# Changing a nanobody against a DUF5666 domain

The binder covers a surface of strands and neighbouring loops, where nonpolar side chains lie among charged ones. This target is a DUF5666 domain-containing protein from an Acidobacteriota bacterium, possibly one domain of it.

Target: MLLPAVAAAHGGMREIRGTIQKVDTDSVIVKRVDGNIEAVQLTPSTTYKVGNAAGSRRDLRAGSRVVVHFGRDGKALEIHLPPRK

Starting nanobody: EVQLQESGGGLVQAGGSLRLSCAASGSISSIFAMGWYRQAPGKQREVVAVILSSGSTAYVDSVKGRFTISRDNAKNTVYLQMNSLKPEDTAVYYCNVDKIGEIIKTEWGKGTLVTVSS

The predicted pose of the binder on its target:
């Protein structure tokens, strides 16, 4: 296959890592590890992981570390959060 | 579709202030996020500030406390108030939709040059 990167599309598609600065209605502002800021649009199709467990938008909190995997539409496809404590 | 045009740049001494404007054709309230960006000579374009349709704002650390992004929906205009300017703020400034959270195709404009002399 010419495109093994397509099989890792969300891994080959853009991702960002950082800290949540603000949680808004359908978005989250992330301070990336490189110091830049980025507004991330959420959708009803966006999925969430909290540690190894399934999560939801309600798990987003300012101050939390985050990894965002983007879809081809430039919106959040999957968001990873640290385990709850 | 939204078209954005920058203005308000100029030459200013360190410690001075400038207010940049971004005139929009079309409704800016329907855009998820808009931002100000800058590109210094020989450097890559970087985000400076973002404003969400909700009114929420965020800034890169180097400008916090000195720069303020705002929006006037009645005038279809986004502003960047720049106070306590430093020579390191010298750059061409651009406004645009936040490319990361948007699928709307927009081209970068010519920008507006800000030169801060020591």
């Amino acid at each position: 296959m010419l495109l093994p990167a397509v099989a890792a599309a969300h891994g080959g598609m853009r991702e960002i890592r950082g800290t949540i600065q603000k949680v808004d209605t359908d978005s989250v502002i992330v301070k990336r590890v490189d110091g830049n800021i980025e507004a991330v649009q959420l959708t009803p199709s966006t999925t969430y992981k909290v540690g190894n467990a399934a999560g939801s938008r309600r798990d987003l909190r300012a101050g939390s570390r985050v990894v965002v995997h983007f879809g081809r539409d430039g919106k959040a496809l999957e968001i990873h959060l640290p385990p709850r404590k | 579709e939204v078209q954005l045009q920058e203005s308000g740049g100029g030459l200013v001494q360190a410690g001075g202030s400038l207010r940049l404007s971004c005139a929009a054709s079309g409704s800016i309230s329907s855009i998820f996020a808009m931002g100000w960006y800058r590109q210094a000579p020989g450097k890559q374009r970087e985000v400076v500030a973002v404003i969400l349709s909700s009114g929420s704002t965020a800034y890169v650390d180097s400008v916090k406390g000195r720069f303020t992004i705002s929006r006037d929906n009645a005038k279809n205009t986004v502003y960047l108030q720049m106070n306590s300017l430093k020579p390191e703020d010298t750059a061409v400034y651009y406004c645009n939709v936040d490319k990361i959270g948007e699928i709307i195709k927009t081209e970068w404009g010519k920008g507006t040059l800000v030169t801060v002399s020591s």

Numbering runs sequentially along each chain, not by an antibody scheme. All structures and binding outcomes here are computed, and none is confirmed by measurement.

At the start, binder F32 in CDR1 rests against target S27, A39, V40 and Q41. CDR2 meets target D24, I29 and I37, while framework V47 touches target N36 and I37, and framework D61 forms a salt bridge with target K31. Each round changes the parent, the best binder so far.

## Round 1: E102N

Q: What does E102N do in CDR3?

A: The design is predicted to bind better and becomes the parent. E102 grazes target D73, whereas N102 has no lasting contact. Removing a negative charge near an aspartate probably relieves repulsion.

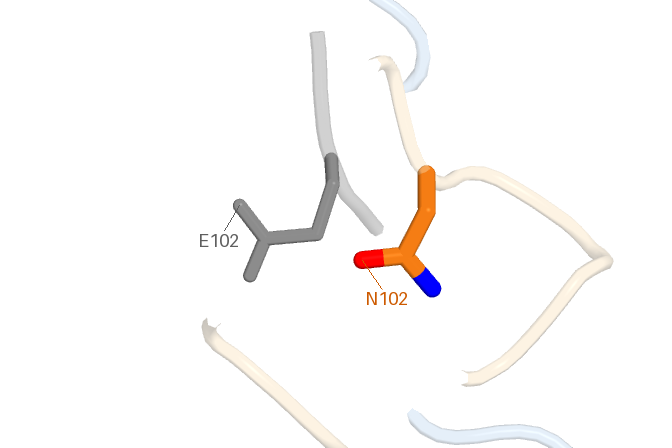
E102N has no target residue close enough to draw; close-ups show old side chains in gray, new ones in orange and target residues in blue. These views use one predicted model apiece and draw its polar contacts as dashes; the discussion ignores those that don't recur across predictions.

## Round 2: T57A and I100K

Q: How do T57A in CDR2 and I100K in CDR3 fare together?

A: Predicted binding improves, so both stay. Position 57 loses a backbone hydrogen bond to target K22, and position 100 trades contact with target E38 for a light touch on Q41 and K75. Binder D98 also loses its hydrogen bond to the backbone of target A39. These losses do not explain the gain.

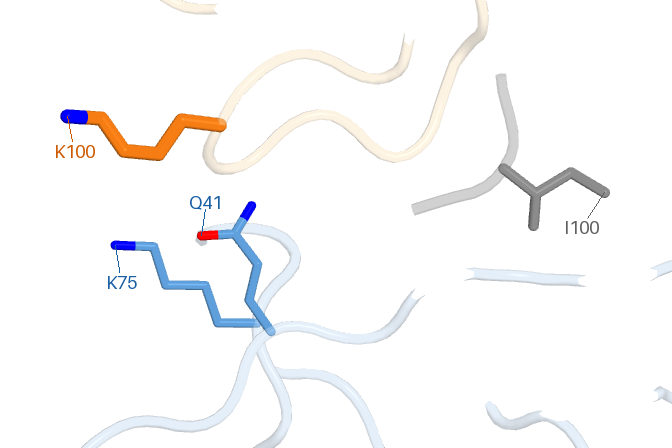
I100K with target Q41 and K75, the old binder laid onto the new pose.

## Round 3: S54V

Q: What follows from S54V in CDR2?

A: The variant is predicted to bind worse and is dropped. Serine hydrogen-bonds to target D24, while valine only lies against it. A carboxylate is likely better served by a hydroxyl than by a nonpolar neighbour.

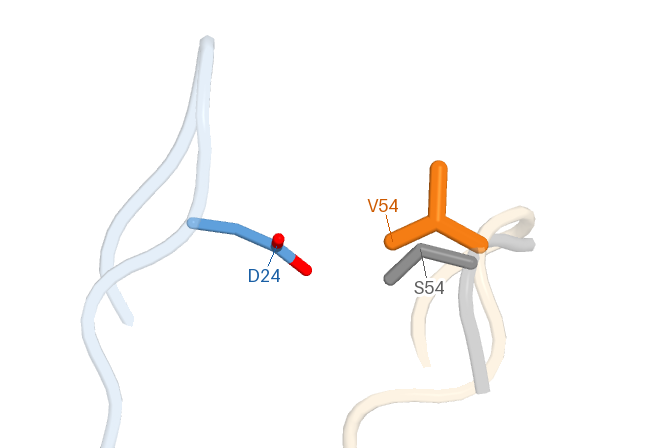
S54V beside target D24.

## Round 4: K99Y and I103P

Q: What happens with K99Y and I103P in CDR3?

A: The pair is predicted to bind better and is kept. K99 brushes target Q41, but Y99 has no stable partner. I103 skims target G74, whereas P103 settles against D73. Binder I104 gains a backbone-to-backbone hydrogen bond with target D73 and contact with G74. Binder S56 reaches target K22, though F32 leaves target S27 and V40. Proline may brace the loop, but neither change is tested alone.

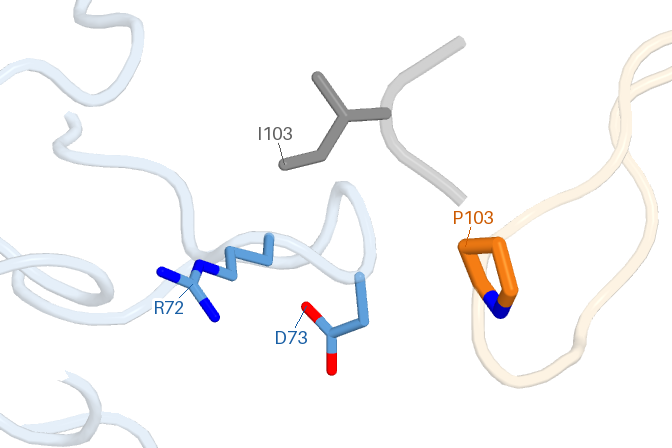
I103P with target R72 and D73, the old binder laid onto the new pose.

## Round 5: I104E

Q: How does I104E in CDR3 compare?

A: Predicted binding is worse, and the parent stands. Isoleucine bonds through its backbone to target D73 and lies against G74 and K75; glutamate merely grazes target R14. Binder G101 loses its backbone hydrogen bond to target K75, and S56 leaves target K22. The nonpolar side chain seems to help seat CDR3.

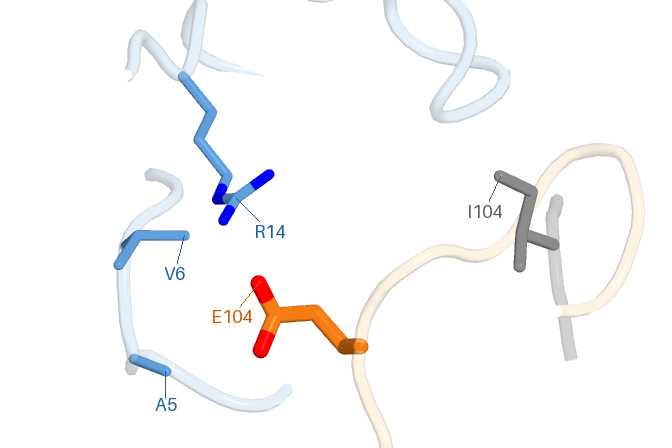
I104E with target A5, V6 and R14, the old binder laid onto the new pose.

## Round 6: N102D

Q: What is the effect of N102D in CDR3?

A: This design is predicted to bind worse, so N102 stays. Asparagine lightly touches target D73 and K75. Aspartate makes a salt bridge with K75 but brings negative charge close to D73. As round 1 suggests, that repulsion appears costly.

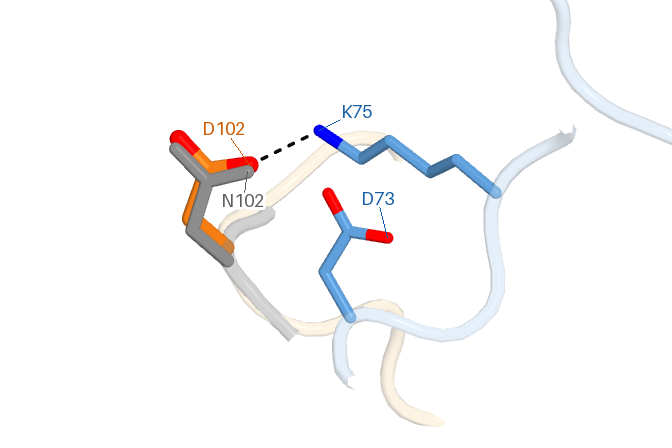
N102D with target D73 and K75.

## Round 7: D98K

Q: What does D98K do in CDR3?

A: It is predicted to bind better and joins the parent. D98 has no persistent contact by now, whereas lysine hydrogen-bonds to the backbone of target A39. Its reach and ability to donate to a carbonyl may account for this.

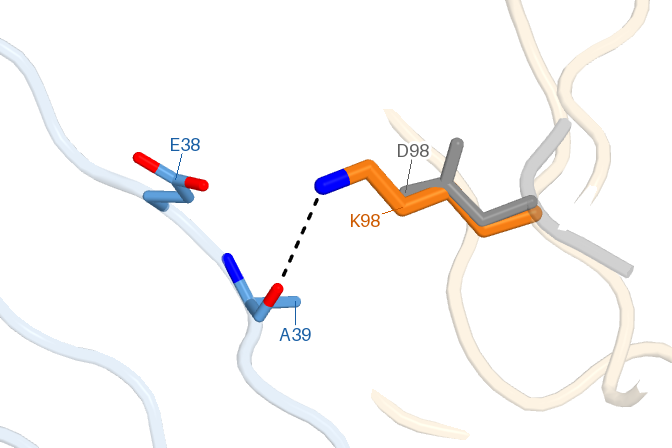
D98K with target E38 and A39.

## Round 8: S53K, A57G and T106S

Q: How do S53K and A57G in CDR2 fare with T106S in CDR3?

A: The trio is predicted to bind better, and all are carried forward. Unlike S53, K53 engages the target, through a backbone hydrogen bond to D24. Position 57 still skims target K22 and I29, and 106 remains unengaged. Binder S54 adds a backbone bond to target D24, V50 reaches target I29, and L52 reaches target V28. Binder K64 is no longer close to the like-charged target K31, while S56 and K98 lose their bonds to target D24 and A39. CDR2 seems to fit more snugly, though no single change can take the credit.

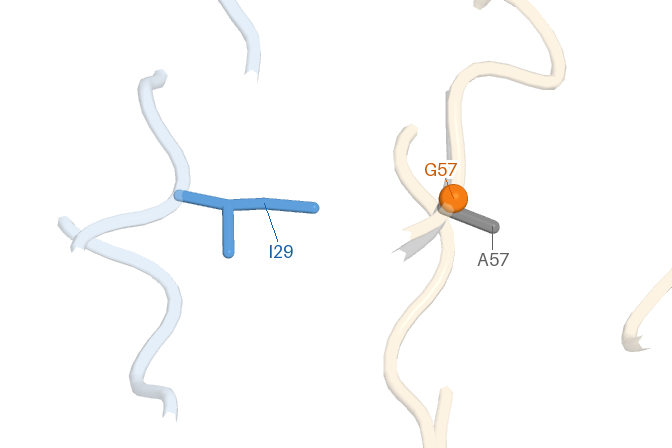
A57G beside target I29.

## Round 9: L52F, S54A and S56P

Q: What comes of L52F, S54A and S56P in CDR2?

A: The design is predicted to bind far worse and is discarded. F52 keeps leucine's contacts and adds target K22, but A54 loses the hydrogen bonds to target D24, as does binder K53. P56 only brushes target K22, where serine sat closely. The lost bonds are a plausible cause, though bulk and rigidity could contribute.

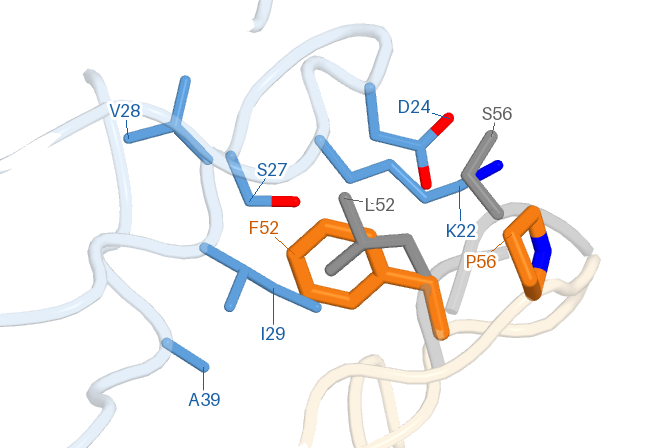
L52F and S56P with target K22, D24, S27, V28, I29 and A39.

## Round 10: K100S

Q: How does K100S in CDR3 compare?

A: Predicted binding is about the same, so the parent remains. Lysine's salt bridge with target D26 gives way to a serine hydrogen bond with target Q41, apparently an even trade.

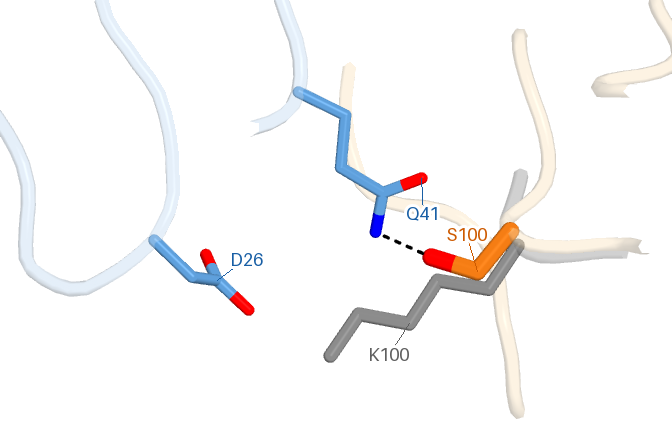
K100S with target D26 and Q41.

## Round 11: K100T

Q: What about K100T?

A: The variant is predicted to bind about as well, and K100 stays. Threonine also swaps target D26 for a hydrogen bond to Q41. Binder I104 gains contact with target K75, while K53 loses its bond to target D24. Position 100 seems to accept several polar residues.

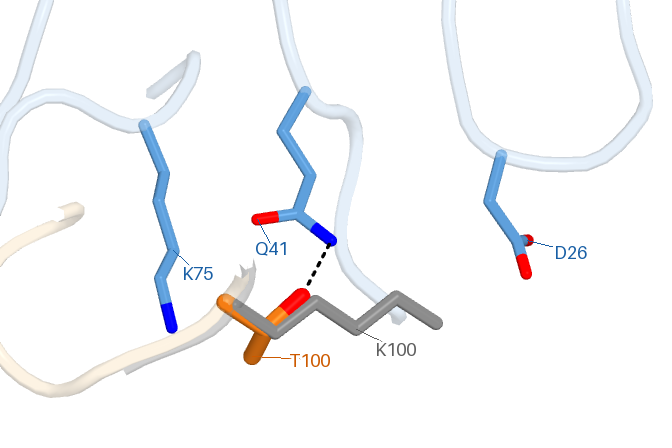
K100T with target D26, Q41 and K75.

## Round 12: G101L and N102F

Q: What do G101L and N102F do in CDR3?

A: They are predicted to bind worse and are set aside. Leucine loses glycine's backbone hydrogen bond to target K75, phenylalanine loses asparagine's light contacts, and binder P103 leaves target D73. The larger side chains may distort the loop.

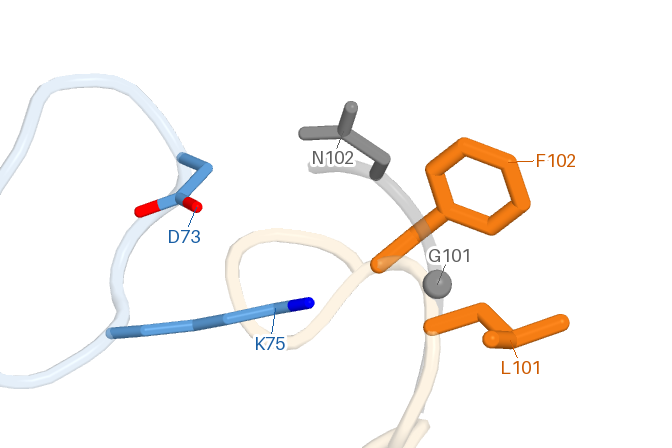
G101L and N102F with target D73 and K75.

## Round 13: F32Y and G57R

Q: What follows from F32Y in CDR1 with G57R in CDR2?

A: Predicted binding is far worse, and neither is kept. Y32 retains target Q41 but loses A39. Arginine, like glycine, only grazes target K22 and I29, yet binder V50 loses target I29 and L52 loses target S27 and V28. A large positive residue near that lysine might unsettle CDR2.

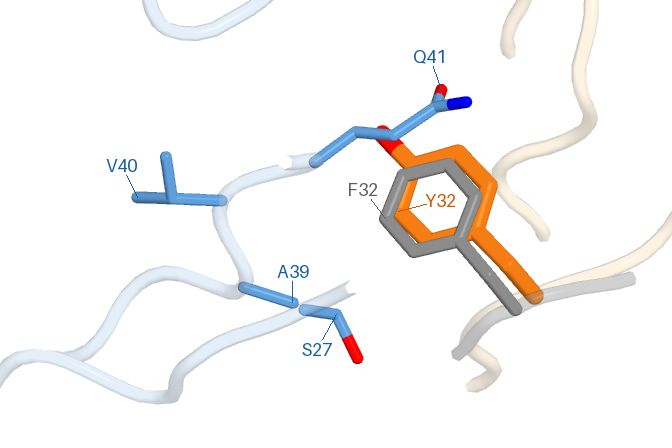
F32Y with target S27, A39, V40 and Q41.

## Round 14: F32Y and G101Y

Q: How does F32Y fare alongside G101Y in CDR3?

A: This pair is predicted to bind worse, leaving the parent in place. Y32 keeps target A39 and Q41 and adds a hydrogen bond to the A39 backbone. Y101, like L101, loses the backbone bond to target K75, and CDR2 sheds contacts. Glycine may suit this loop's shape, but the two effects cannot be separated.

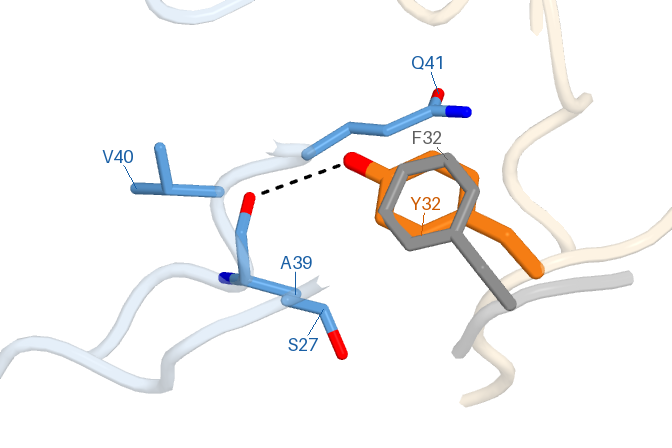
F32Y beside target S27, A39, V40 and Q41.

## Round 15: K53M and S56T

Q: What happens with K53M and S56T in CDR2?

A: The design is predicted to bind worse and is not retained. Threonine preserves contact with target K22, but methionine loses the backbone bond to target D24. Losing positive charge near that aspartate may also matter.

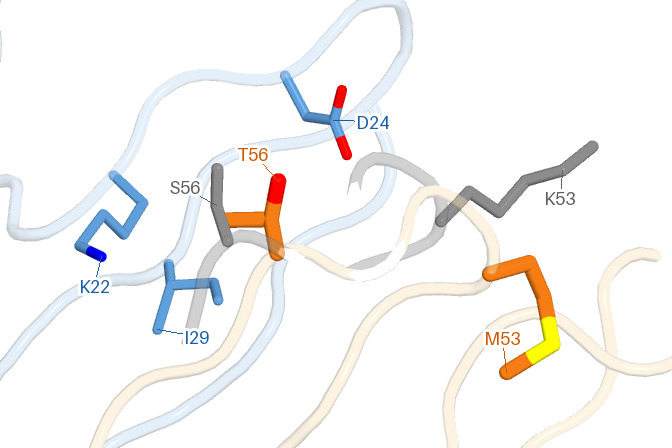
S56T and K53M with target K22, D24 and I29.

## Round 16: F32L and L52Q

Q: What do F32L in CDR1 and L52Q in CDR2 do?

A: Together they are predicted to bind far worse, so the parent holds. L32 keeps target Q41 but loses A39. Q52 hydrogen-bonds to target S27 but gives up V28, and binder K100 loses its salt bridge with target D26. The new polar bonds apparently cannot replace the lost fit.

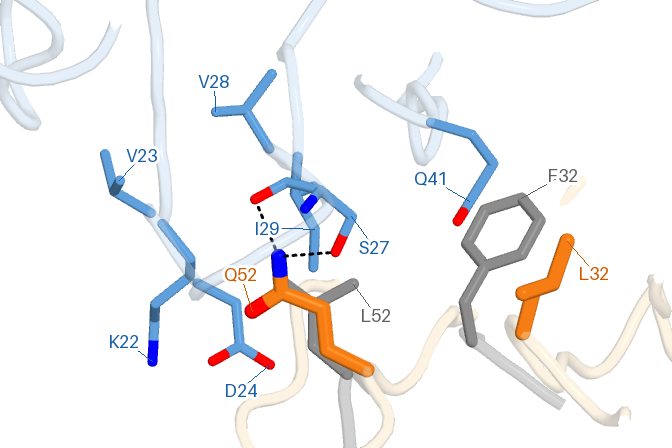
L52Q and F32L with target K22, V23, D24, S27, V28, I29 and Q41.

## What the target wants

The best design comes from round 8. It has a confidently modelled interface and is predicted to bind far better than the start.

Final nanobody: EVQLQESGGGLVQAGGSLRLSCAASGSISSIFAMGWYRQAPGKQREVVAVILKSGSGAYVDSVKGRFTISRDNAKNTVYLQMNSLKPEDTAVYYCNVKYKGNPIKSEWGKGTLVTVSS

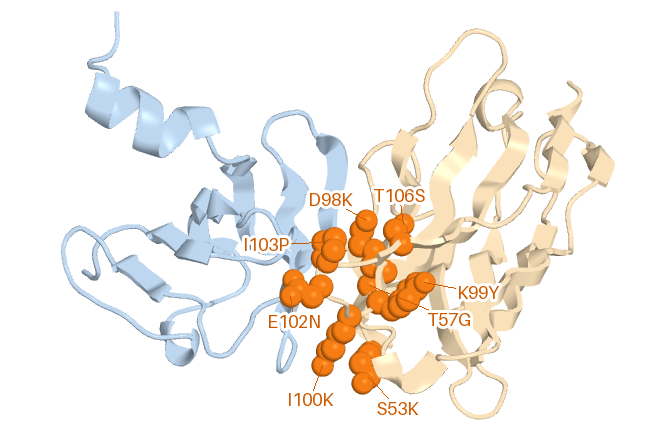
The final complex, with the target pale blue, the binder pale orange and side chains that differ from the start as orange spheres.

On the strands, the predictions favor nonpolar binder residues: F32 against target A39 and Q41, and L52 across target S27, V28 and I29. Binder V47, V50 and A58 extend that cover, and D61 pairs with target K31, though these are never varied.

For target D24, they favor hydrogen bonds from binder S54 and the K53 backbone, with small residues nearby at 56 and 57. Against the target's D73 to K75 loop, they favor binder G101, neutral N102, P103 and nonpolar I104. Lysine is preferred to aspartate at binder 98, while 100 accepts lysine, serine or threonine.

The predictions argue against acidic residues at binder 102 or 104 and nonpolar ones at 54. Bulk at 57 or 101 and replacements for F32 or L52 also look unfavorable, although that evidence comes only from combined changes.